# Case study: an antibody Fv on a ferredoxin-fold domain

The target is a bacterial AtuA-like ferredoxin-fold domain-containing protein, and the binder is an antibody Fv made of a VH and a VL chain.

Target sequence: MKIALSEIAYARSGDKGSQANIGLIAYNEKGYALLEKKLTLPLLLSYFSPLNPNQIIRYDLPNLLAFNIILKGVLKGGASECLSLDSQGKSLGQALLNLELELTEDERKEASSYKETK

Starting Fv sequence: VH: EVQLQQSGAELARPGASVKLSCKASGYDFTEYYIQWVKQRPGQGLEWIGAIFPKDGITRYIQNFKGKATLTADKSSSTAYMQLSSLASEDSAVYYCARDDHTDKSHYIKYWGQGTSVTVSS VL: DIVMTQSPASLSMAIGEKVTIRCITSTDVENYLNWYQQKPGEPPKLLISESSKLRPGVPSRFSSSGYGTDFVFTIENMLSEDVADYYCLQNDLRQLTFGGGTKLEIK

The predicted pose of the binder on its target:
């Protein structure tokens, strides 16, 4: 079944120069493992192709159950040239959360639970 | 093992079209880009474009927009390139190739054997 | 568009000599530059990725370095099996660009 990333993760985004940064934080270890396997560089490139990035990098942060996703060359000419891509009230983090993965019902159920910590 | 098997040589007249195929095996066809590259006799390599088979999204270099059309059939694990309005400068060997990637980079790693296209006047 | 200037266009070297090939890009490509070997009648073969990463199974006499716009590919102690055409490729996700190539011959 197709599942939006918002069901298994939280995202935050920011920028610096022509570069966009997206922090993607899985709710639990099951969601992190699914994202590590399924959220590949080719998939990210295809999803963000309208931004015409010159490079995409995914840093894995397993101790935080998170990823830092870098989109290079997407804020060309600074904030004013890239406002049309963000100007509809969406952040790139919110855009990433709409990406869909194919998961089984069991995978969705296991990955959508907040991790209890003590 | 990753393999890309390309279709056989093509002989065409000027103004015609040809459709080249690239059958993939040994991996999940939908998870990797397929690149297309032209090489004229005795000359260098020229990138044409790429397709992501999962969603069919394509990229082309400007010189090949309108000349080349990239498609993919997920059910047969086969990528295609159609060349239209053939002219003598379209006579070349055409390669399909698959990217490999890490979480930080990508690069062309696996190549098909090439398909020769000859446009006879 | 990114222009790739690869030099020399051809090179004749004796066995055991050091081969040097240069690739200069019109824009900063960081370390996103690869090197390929192509023998007659064969598709290209990836030798080096990310400017300096030697691919598995490639002999250690091959190396490359560079960052940004200037890149150098080297064969230490040329062998007869190294006769081929060599290409650099910049790997910007928006478009890929090959250098013009270098034909390497013995003598």
């Amino acid at each position: 079944m197709k599942i939006a990333l918002s069901e298994i993760a939280y995202a935050r985004s920011g920028d610096k120069g022509s570069q966009a940064n997206i922090g993607l934080i899985a709710y639990n270890e099951k969601g992190y493992a699914l994202l590590e396997k399924k959220l590949t560089l080719p998939l990210l490139l295809s999803y963000f192709s309208p931004l015409n990035p010159n490079q995409i990098i995914r840093y894995d942060l397993p101790n935080l159950l998170a990823f830092n996703i870098i989109l290079k060359g997407v804020l060309k000419g600074g904030a004013s040239e890239c406002l049309s891509l963000d100007s509809q009230g969406k952040s790139l983090g919110q855009a990433l959360l709409n990406l869909e993965l194919e998961l089984t019902e069991d995978e969705r159920k296991e990955a959508s639970s907040y991790k209890e910590t003590k | 093992e990753v393999q890309l098997q390309q279709s056989g040589a093509e002989l065409a007249r000027p103004g015609a079209s040809v459709k080249l195929s690239c059958k993939a095996s040994g991996y999940d066809f939908t998870e990797y880009y397929i690149q297309w590259v032209k090489q004229r006799p005795g000359q260098g390599l020229e990138w044409i474009g790429a397709i992501f088979p999962k969603d069919g999204i394509t990229r082309y270099i400007q010189n090949f927009k309108g000349k080349a059309t990239l498609t993919a059939d997920k059910s047969s694990s086969t990528a295609y390139m159609q060349l239209s309005s053939l002219a003598s400068e379209d006579s070349a060997v055409y390669y399909c190739a698959r990217d490999d990637h890490t979480d930080k980079s990508h690069y062309i790693k696996y190549w098909g054997q090439g398909t020769s296209v000859t446009v006879s006047s | 568009d990114i222009v790739m200037t690869q030099s020399p266009a051809s090179l004749s070297m004796a066995i055991g000599e050091k081969v040097t090939i240069r690739c200069i890009t019109s824009t900063d490509v960081e370390n996103y530059l690869n090197w390929y070997q192509q023998k007659p009648g064969e598709p290209p073969k990836l030798l080096i990725s990310e400017s300096s990463k030697l691919r598995p199974g490639v002999p250690s006499r091959f190396s490359s370095s560079g960052y940004g716009t200037d890149f150098v590919f080297t064969i230490e102690n040329m062998l007869s099996e190294d006769v081929a055409d060599y290409y650099c490729l910049q790997n910007d996700l928006r478009q890929l660009t090959f250098g013009g190539g270098t034909k390497l011959e013995i003598k």

Residues are numbered sequentially along each chain shown, not by an antibody scheme. All structures here are computed, and so are the binding effects, which no experiment has checked and which may be mistaken.

The site combines two surfaces. One is a helical patch, with target L41, P42, L43 and L45 offering hydrophobic surface and S46 and S49 adding hydroxyls. The other is a strand running from N54 to D60, with the charged pair R58 and D60 near its end and K72 on a neighbouring strand. Target T40, N52 and P53 lie in loops.

VH covers the helical patch with Y33, F52 and H101, while its D55 hydrogen-bonds to target S46. VH D103 and K104 lie along the strand at R58, I57 and Y59. VL takes the other end: E30 forms a salt bridge with K72, Y32 and N91 meet Q55, and D92, L93 and R94 gather around N54.

## 1. Y32Q, L93V and R94V in VL

This mutant carries three VL substitutions. In the parent sequence, Y32 lies against target Q55. L93 touches L45, N54, Q55 and I56 and pairs backbone to backbone with N54, and R94 rests on N52, P53 and N54.

Predicted affinity is lower, so the parent sequence stays. Q32 has no lasting contact with the target, V93 keeps only N54, and V94 shifts to L45 while bonding to N54 through its backbone. The E30 salt bridge with K72 also disappears. Smaller side chains at 93 and 94 probably cover less of the target, but the three effects cannot be separated.

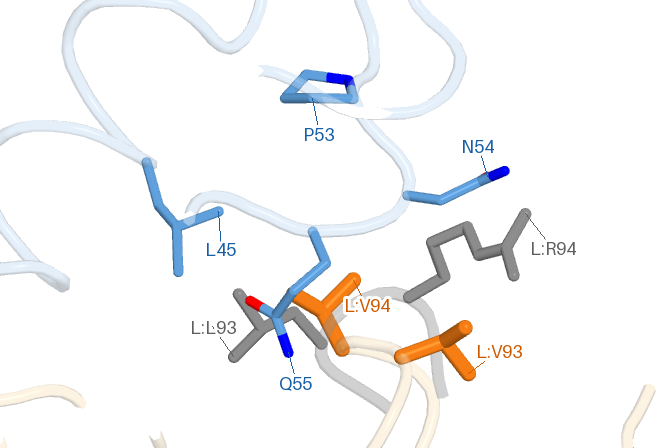
VL L93V and R94V near target L45, P53, N54 and Q55, with the old binder laid onto the new pose; old side chains are gray, new ones orange and target residues blue. The close-ups each come from a single predicted structure, whose polar contacts are dashed; the text goes by what most predictions agree on, which may be fewer bonds.

## 2. Y33D in VH

Y33, in CDR-H1, sets its aromatic ring against target P42 and L45. Here aspartate replaces it.

The prediction is much lower affinity, and the parent sequence is kept. The modelled complex is too uncertain for its contacts to be read. A likely reason is that a short, negatively charged side chain is a poor partner for a hydrophobic patch.

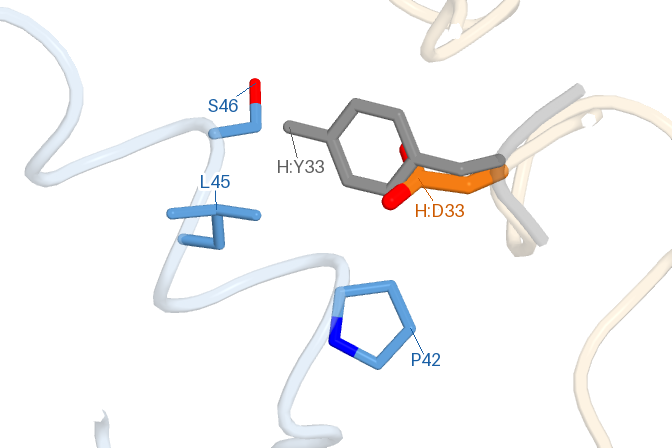
VH Y33D near target P42, L45 and S46.

## 3. H101N in VH

H101, in CDR-H3, sits against target P42. The substitution to asparagine keeps a polar side chain but removes the ring.

This mutant has lower predicted affinity and is not carried forward. N101 still touches P42, so the visible losses are next door: D103 no longer pairs with the backbone of target R58, and K104 leaves I57. Position 101 may therefore help to hold the loop in place as well as meeting P42.

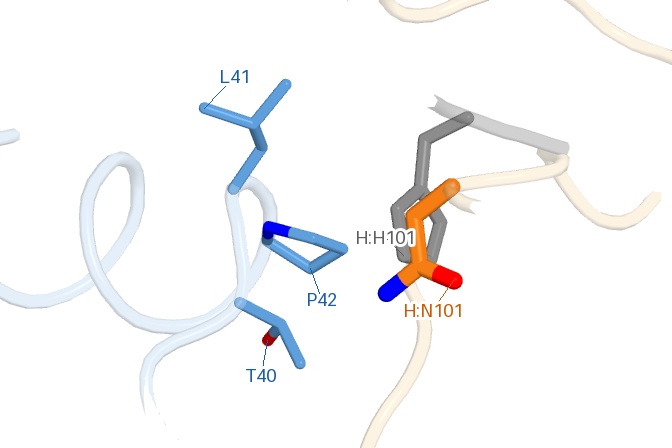
VH H101N near target T40, L41 and P42.

## 4. K104F in VH

K104 lies along target I57 and Y59, near the tip of CDR-H3. Phenylalanine is a bulky, uncharged replacement.

Predicted affinity falls sharply, and the parent sequence remains in place. No trustworthy arrangement emerges from the model, so the contacts cannot explain the fall. One possibility is that the rigid ring is hard to accommodate here, even beside hydrophobic neighbours.

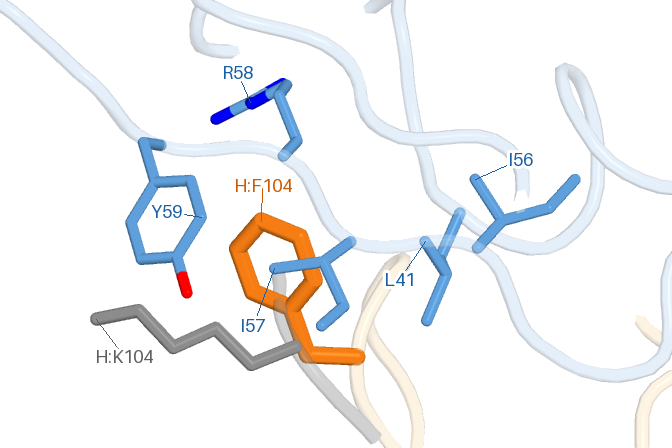
VH K104F, the mutant laid onto the earlier design's pose, near target L41, I56, I57, R58 and Y59.

## 5. Y33N in VH

This mutant returns to Y33, the CDR-H1 residue resting on target P42 and L45, and tests asparagine, which is polar but uncharged.

Affinity is again predicted to be lower, though the drop is not as severe as with aspartate, and the parent sequence stands. N33 makes only marginal contact with P42 and L45. The small polar side chain probably gives up most of the hydrophobic contact that tyrosine supplies.

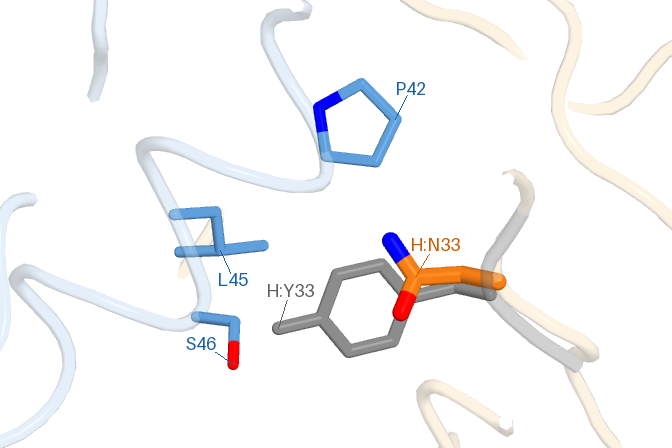
VH Y33N near target P42, L45 and S46.

## 6. D55Y in VH

D55, in CDR-H2, hydrogen-bonds to target S46. Tyrosine is much larger and carries no charge.

The mutant is predicted to bind far more weakly, leaving the parent sequence unchanged. Its interface is not modelled reliably, so the fate of the S46 bond is unknown. Tyrosine can also form hydrogen bonds, which makes its size a plausible problem.

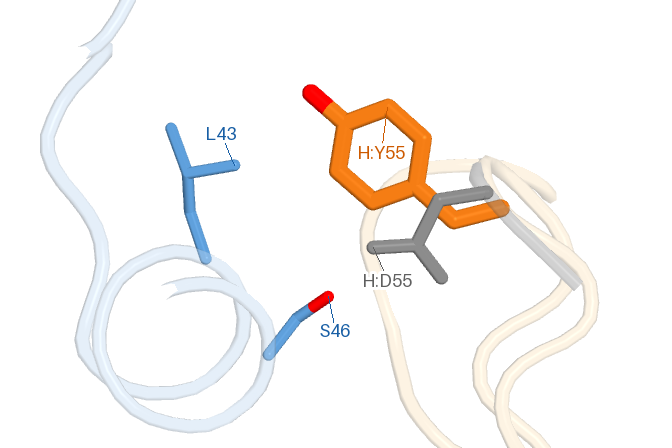
VH D55Y near target L43 and S46.

## 7. D55Q and K104V in VH

Two substitutions come together. D55 supplies the hydrogen bond to target S46, and K104 lies against I57 and Y59. Glutamine keeps polarity at 55 without the charge, while valine makes 104 short and hydrophobic.

Predicted affinity is much lower, and neither change is kept. The pose is too doubtful to interpret, and the pairing hides which substitution matters more. Loss of the aspartate's charge may contribute, since neither replacement tried at 55 holds up in prediction.

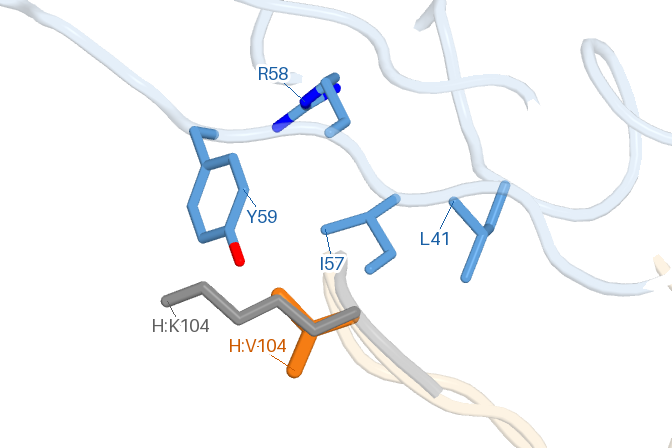
VH K104V near target L41, I57, R58 and Y59.

## 8. Y32L in VL

Y32, in CDR-L1, covers target Q55. Leucine is hydrophobic but has neither a ring nor a hydroxyl.

The result is lower predicted affinity, so the parent sequence continues. L32 still touches Q55, but the hydrogen bond from the backbone of neighbouring N91 to Q55 is gone. The aromatic ring may support this corner of VL in a way that leucine does not.

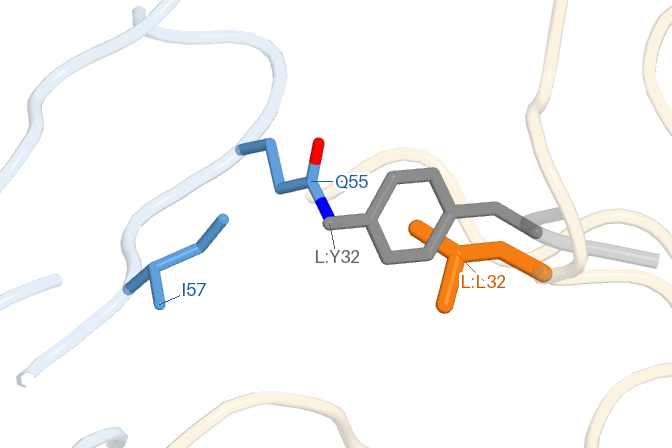
VL Y32L near target Q55 and I57.

## 9. T102S in VH and N91S in VL

VH T102 has only slight contact with target L41. VL N91 reaches Q55 through its backbone. Both are replaced by serine, a smaller polar residue.

Predicted affinity is lower, and the parent sequence is retained. Both original contacts survive, so they do not account for the loss. The one new feature is unfavourable: VL R94 now lies close to target K76, and two positive charges repel.

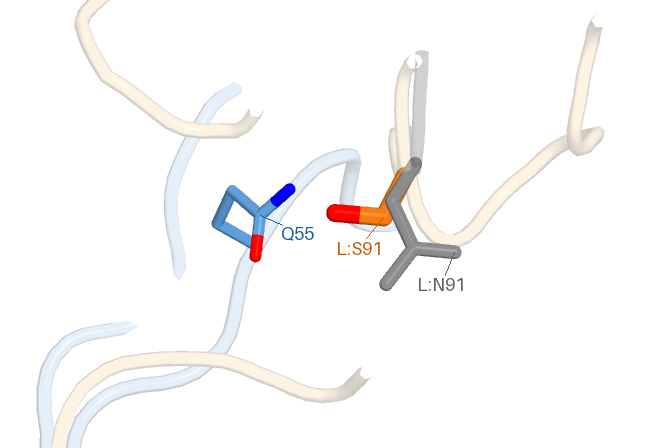
VL N91S near target Q55.

## 10. F52Y and T102H in VH, Y32G in VL

VH F52 lies on target P42, L43 and S46, T102 grazes L41, and VL Y32 covers Q55. The mutant adds a hydroxyl at 52, a ring at 102 and removes the side chain at 32.

Affinity is predicted to be far lower, and the parent sequence is unchanged. Y52 and H102 keep their predecessors' contacts, whereas G32 has no stable one. VH K104 also loses I57 and Y59. The missing ring at VL 32 is a reasonable suspect, but the mixture prevents a firm assignment.

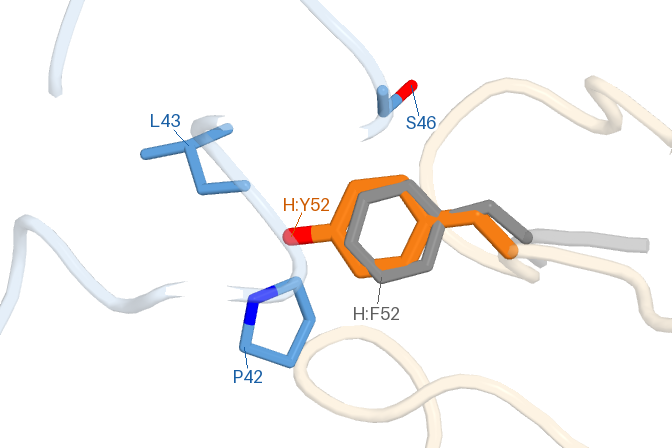
VH F52Y near target P42, L43 and S46.

## 11. R59Y and D103E in VH

R59 lightly brushes target L45. D103 does more: it pairs backbone to backbone with R58 and lies against it, but its negative charge is also close to that of D60. Glutamate preserves the charge on a longer side chain.

Predicted affinity is much lower, and the parent sequence stays. The new contacts cannot be read with any confidence. Glutamate's extra length may disturb a close fit while leaving the repulsion from D60 unrelieved, though R59Y could be equally responsible.

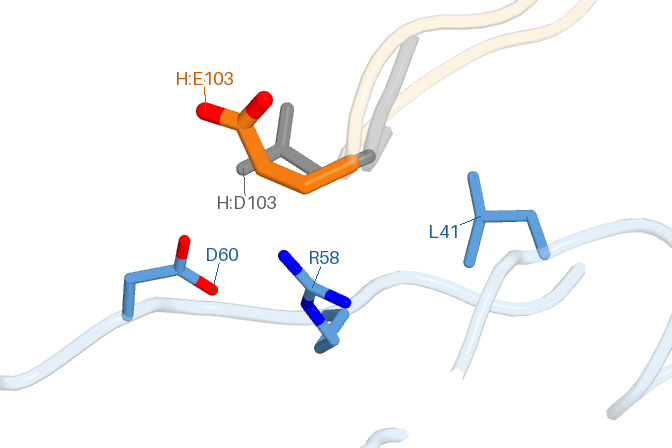
VH D103E near target L41, R58 and D60.

## 12. K104T in VH

K104 is tested again, alone. It still rests on target I57 and Y59, and threonine is shorter, uncharged and polar.

This mutant has higher predicted affinity and becomes the parent sequence. T104 keeps both I57 and Y59, and VH H106 gains a hydrogen bond to Q55. A compact side chain with a hydroxyl seems to suit this position better than a long charged one or a bulky ring.

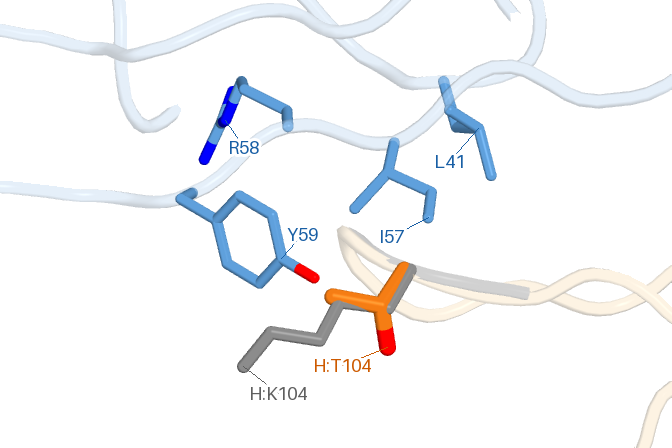
VH K104T near target L41, I57, R58 and Y59.

## 13. N91S in VL

With T104 in place, N91S is tried by itself. N91 holds target Q55 through its backbone.

Predicted affinity is lower, so the parent sequence keeps N91. S91 makes the same backbone bond, but the H106 bond to Q55 is lost. The smaller side chain may support the surrounding loops less well, an effect its direct contact does not show.

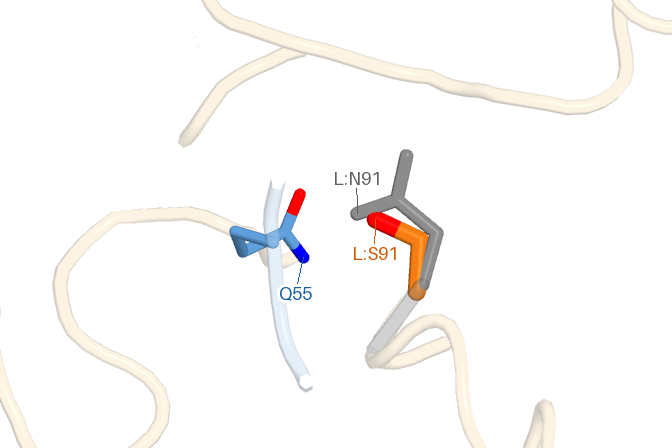
VL N91S near target Q55.

## 14. T102A in VH and Y32F in VL

VH T102 makes slight contact with target L41, and VL Y32 covers Q55. Alanine removes the hydroxyl at 102. Phenylalanine removes one at 32 but keeps the ring.

Predicted affinity is far lower, and the parent sequence holds. F32 touches both Q55 and I57, while A102 has no lasting contact. VH D103 loses its backbone pairing, its contact and its salt bridge with R58, and H106 moves onto P42. The losses centre on CDR-H3, which points tentatively to T102A.

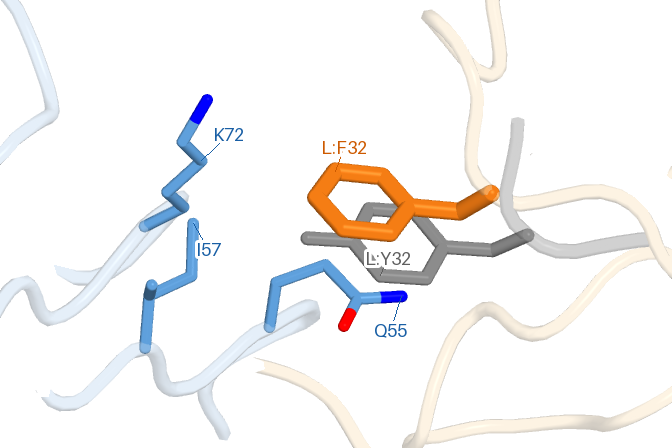
VL Y32F near target Q55, I57 and K72.

## 15. Y33W and T104F in VH, N91S in VL

VH Y33 touches target P42 and L45 and, in the current model, its side chain also bonds to the backbone of S46. T104 rests on I57 and Y59, and VL N91 bonds to Q55 through its backbone. The mutant enlarges both VH side chains and shrinks the VL one.

The prediction is a large loss of affinity, and the parent sequence is unchanged. The complex is not modelled dependably. Phenylalanine at 104 is a likely contributor, since it also fares badly alone, but this mutant cannot judge Y33W.

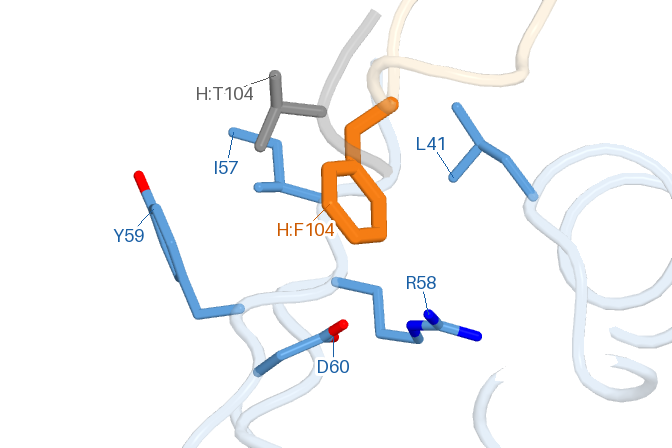
VH T104F, the mutant laid onto the earlier design's pose, near target L41, I57, R58, Y59 and D60.

## 16. I57V and D103N in VH, Y32F in VL

VH I57 lies at the margin of target S46 and S49. VH D103 pairs with the R58 backbone and forms a salt bridge with R58, yet sits near the like-charged D60. VL Y32 covers Q55. Asparagine is close to aspartate in size but neutral.

Predicted affinity is higher, and all three substitutions enter the parent sequence. N103 keeps the backbone pairing and hydrogen-bonds to both R58 and D60. V57 remains marginal, and F32 touches Q55 and I57. Easing the repulsion from D60 is a plausible gain, although the three contributions remain unseparated.

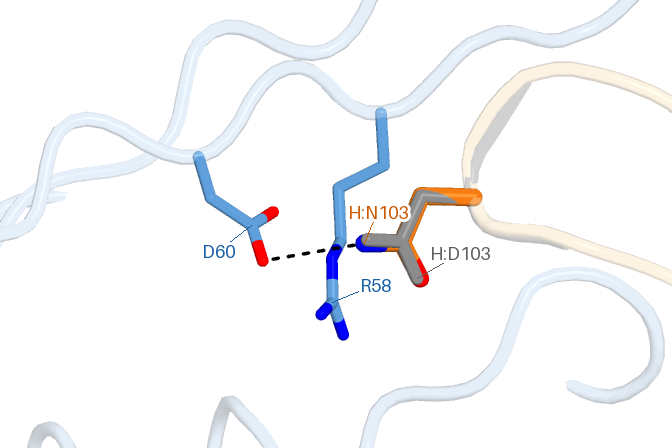
VH D103N near target R58 and D60.

## 17. Y33W in VH and N91L in VL

VH Y33 touches target P42 and L45 and bonds to the backbone of S46. VL N91 bonds to Q55 through its backbone. Tryptophan offers a larger aromatic surface, and leucine swaps a polar side chain for a hydrophobic one.

Predicted affinity is higher again, and both substitutions are adopted. W33 touches P42, L45 and S46, and its side chain bonds to the backbone of P42. L91 keeps the backbone bond to Q55, and VH R59 gains a hydrogen bond to S49. The broader ring probably suits the hydrophobic patch, but N91L may share the credit.

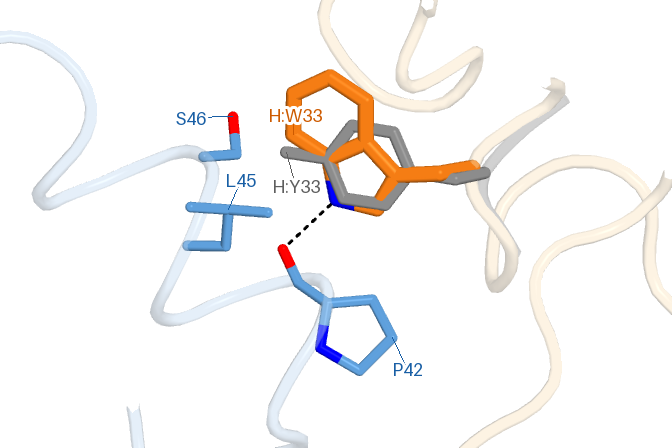
VH Y33W near target P42, L45 and S46.

## The final design

The last mutant is the best of the series, with predicted affinity far higher than the starting design's. It carries I57V, Y33W, D103N and K104T in VH, and Y32F and N91L in VL.

Final Fv sequence: VH: EVQLQQSGAELARPGASVKLSCKASGYDFTEYWIQWVKQRPGQGLEWIGAIFPKDGVTRYIQNFKGKATLTADKSSSTAYMQLSSLASEDSAVYYCARDDHTNTSHYIKYWGQGTSVTVSS VL: DIVMTQSPASLSMAIGEKVTIRCITSTDVENFLNWYQQKPGEPPKLLISESSKLRPGVPSRFSSSGYGTDFVFTIENMLSEDVADYYCLQLDLRQLTFGGGTKLEIK

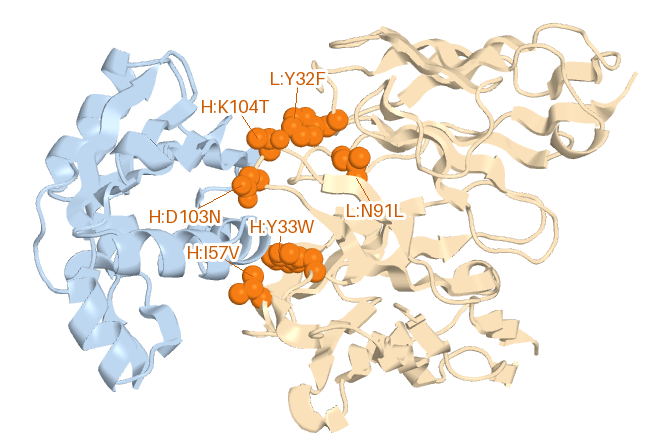
The whole final complex, with the target pale blue, the binder pale orange and the side chains that differ from the start shown as orange spheres.

## What this target wants from a binder

On the helical patch, the predictions favor a large aromatic residue at VH 33, facing target P42 and L45. Asparagine and aspartate each do worse there alone, aspartate especially. Tryptophan appears in the final design, but its benefit is never isolated. F52 and H101 complete this surface, and replacing H101 with asparagine lowers predicted affinity. At VH 55, aspartate, bonded to S46, is the safest choice: tyrosine fails alone, and glutamine fails in a pair.

Along the strand, VH 104 favors threonine, small and polar, against I57 and Y59. Phenylalanine is best avoided, while valine has been tried only alongside D55Q. At VH 103, between R58 and D60, neutral asparagine looks better suited than aspartate or the longer glutamate, though both replacements were tested in combination. T102 is best left alone for now, as every mutant that changes it does worse, always with another substitution present.

In VL, position 32 favors an aromatic ring over Q55. Leucine does worse alone, and glutamine and glycine appear only in weaker combinations. Phenylalanine appears in one weaker and one stronger mutant, so its own effect is open. Position 91 meets Q55 through its backbone, yet its side chain still matters: serine lowers predicted affinity, while leucine is accepted in a favorable pair. L93 and R94 are worth keeping around N54, since shortening both coincides with a loss, as is E30 opposite K72, whose salt bridge is present in the final model but never tested directly.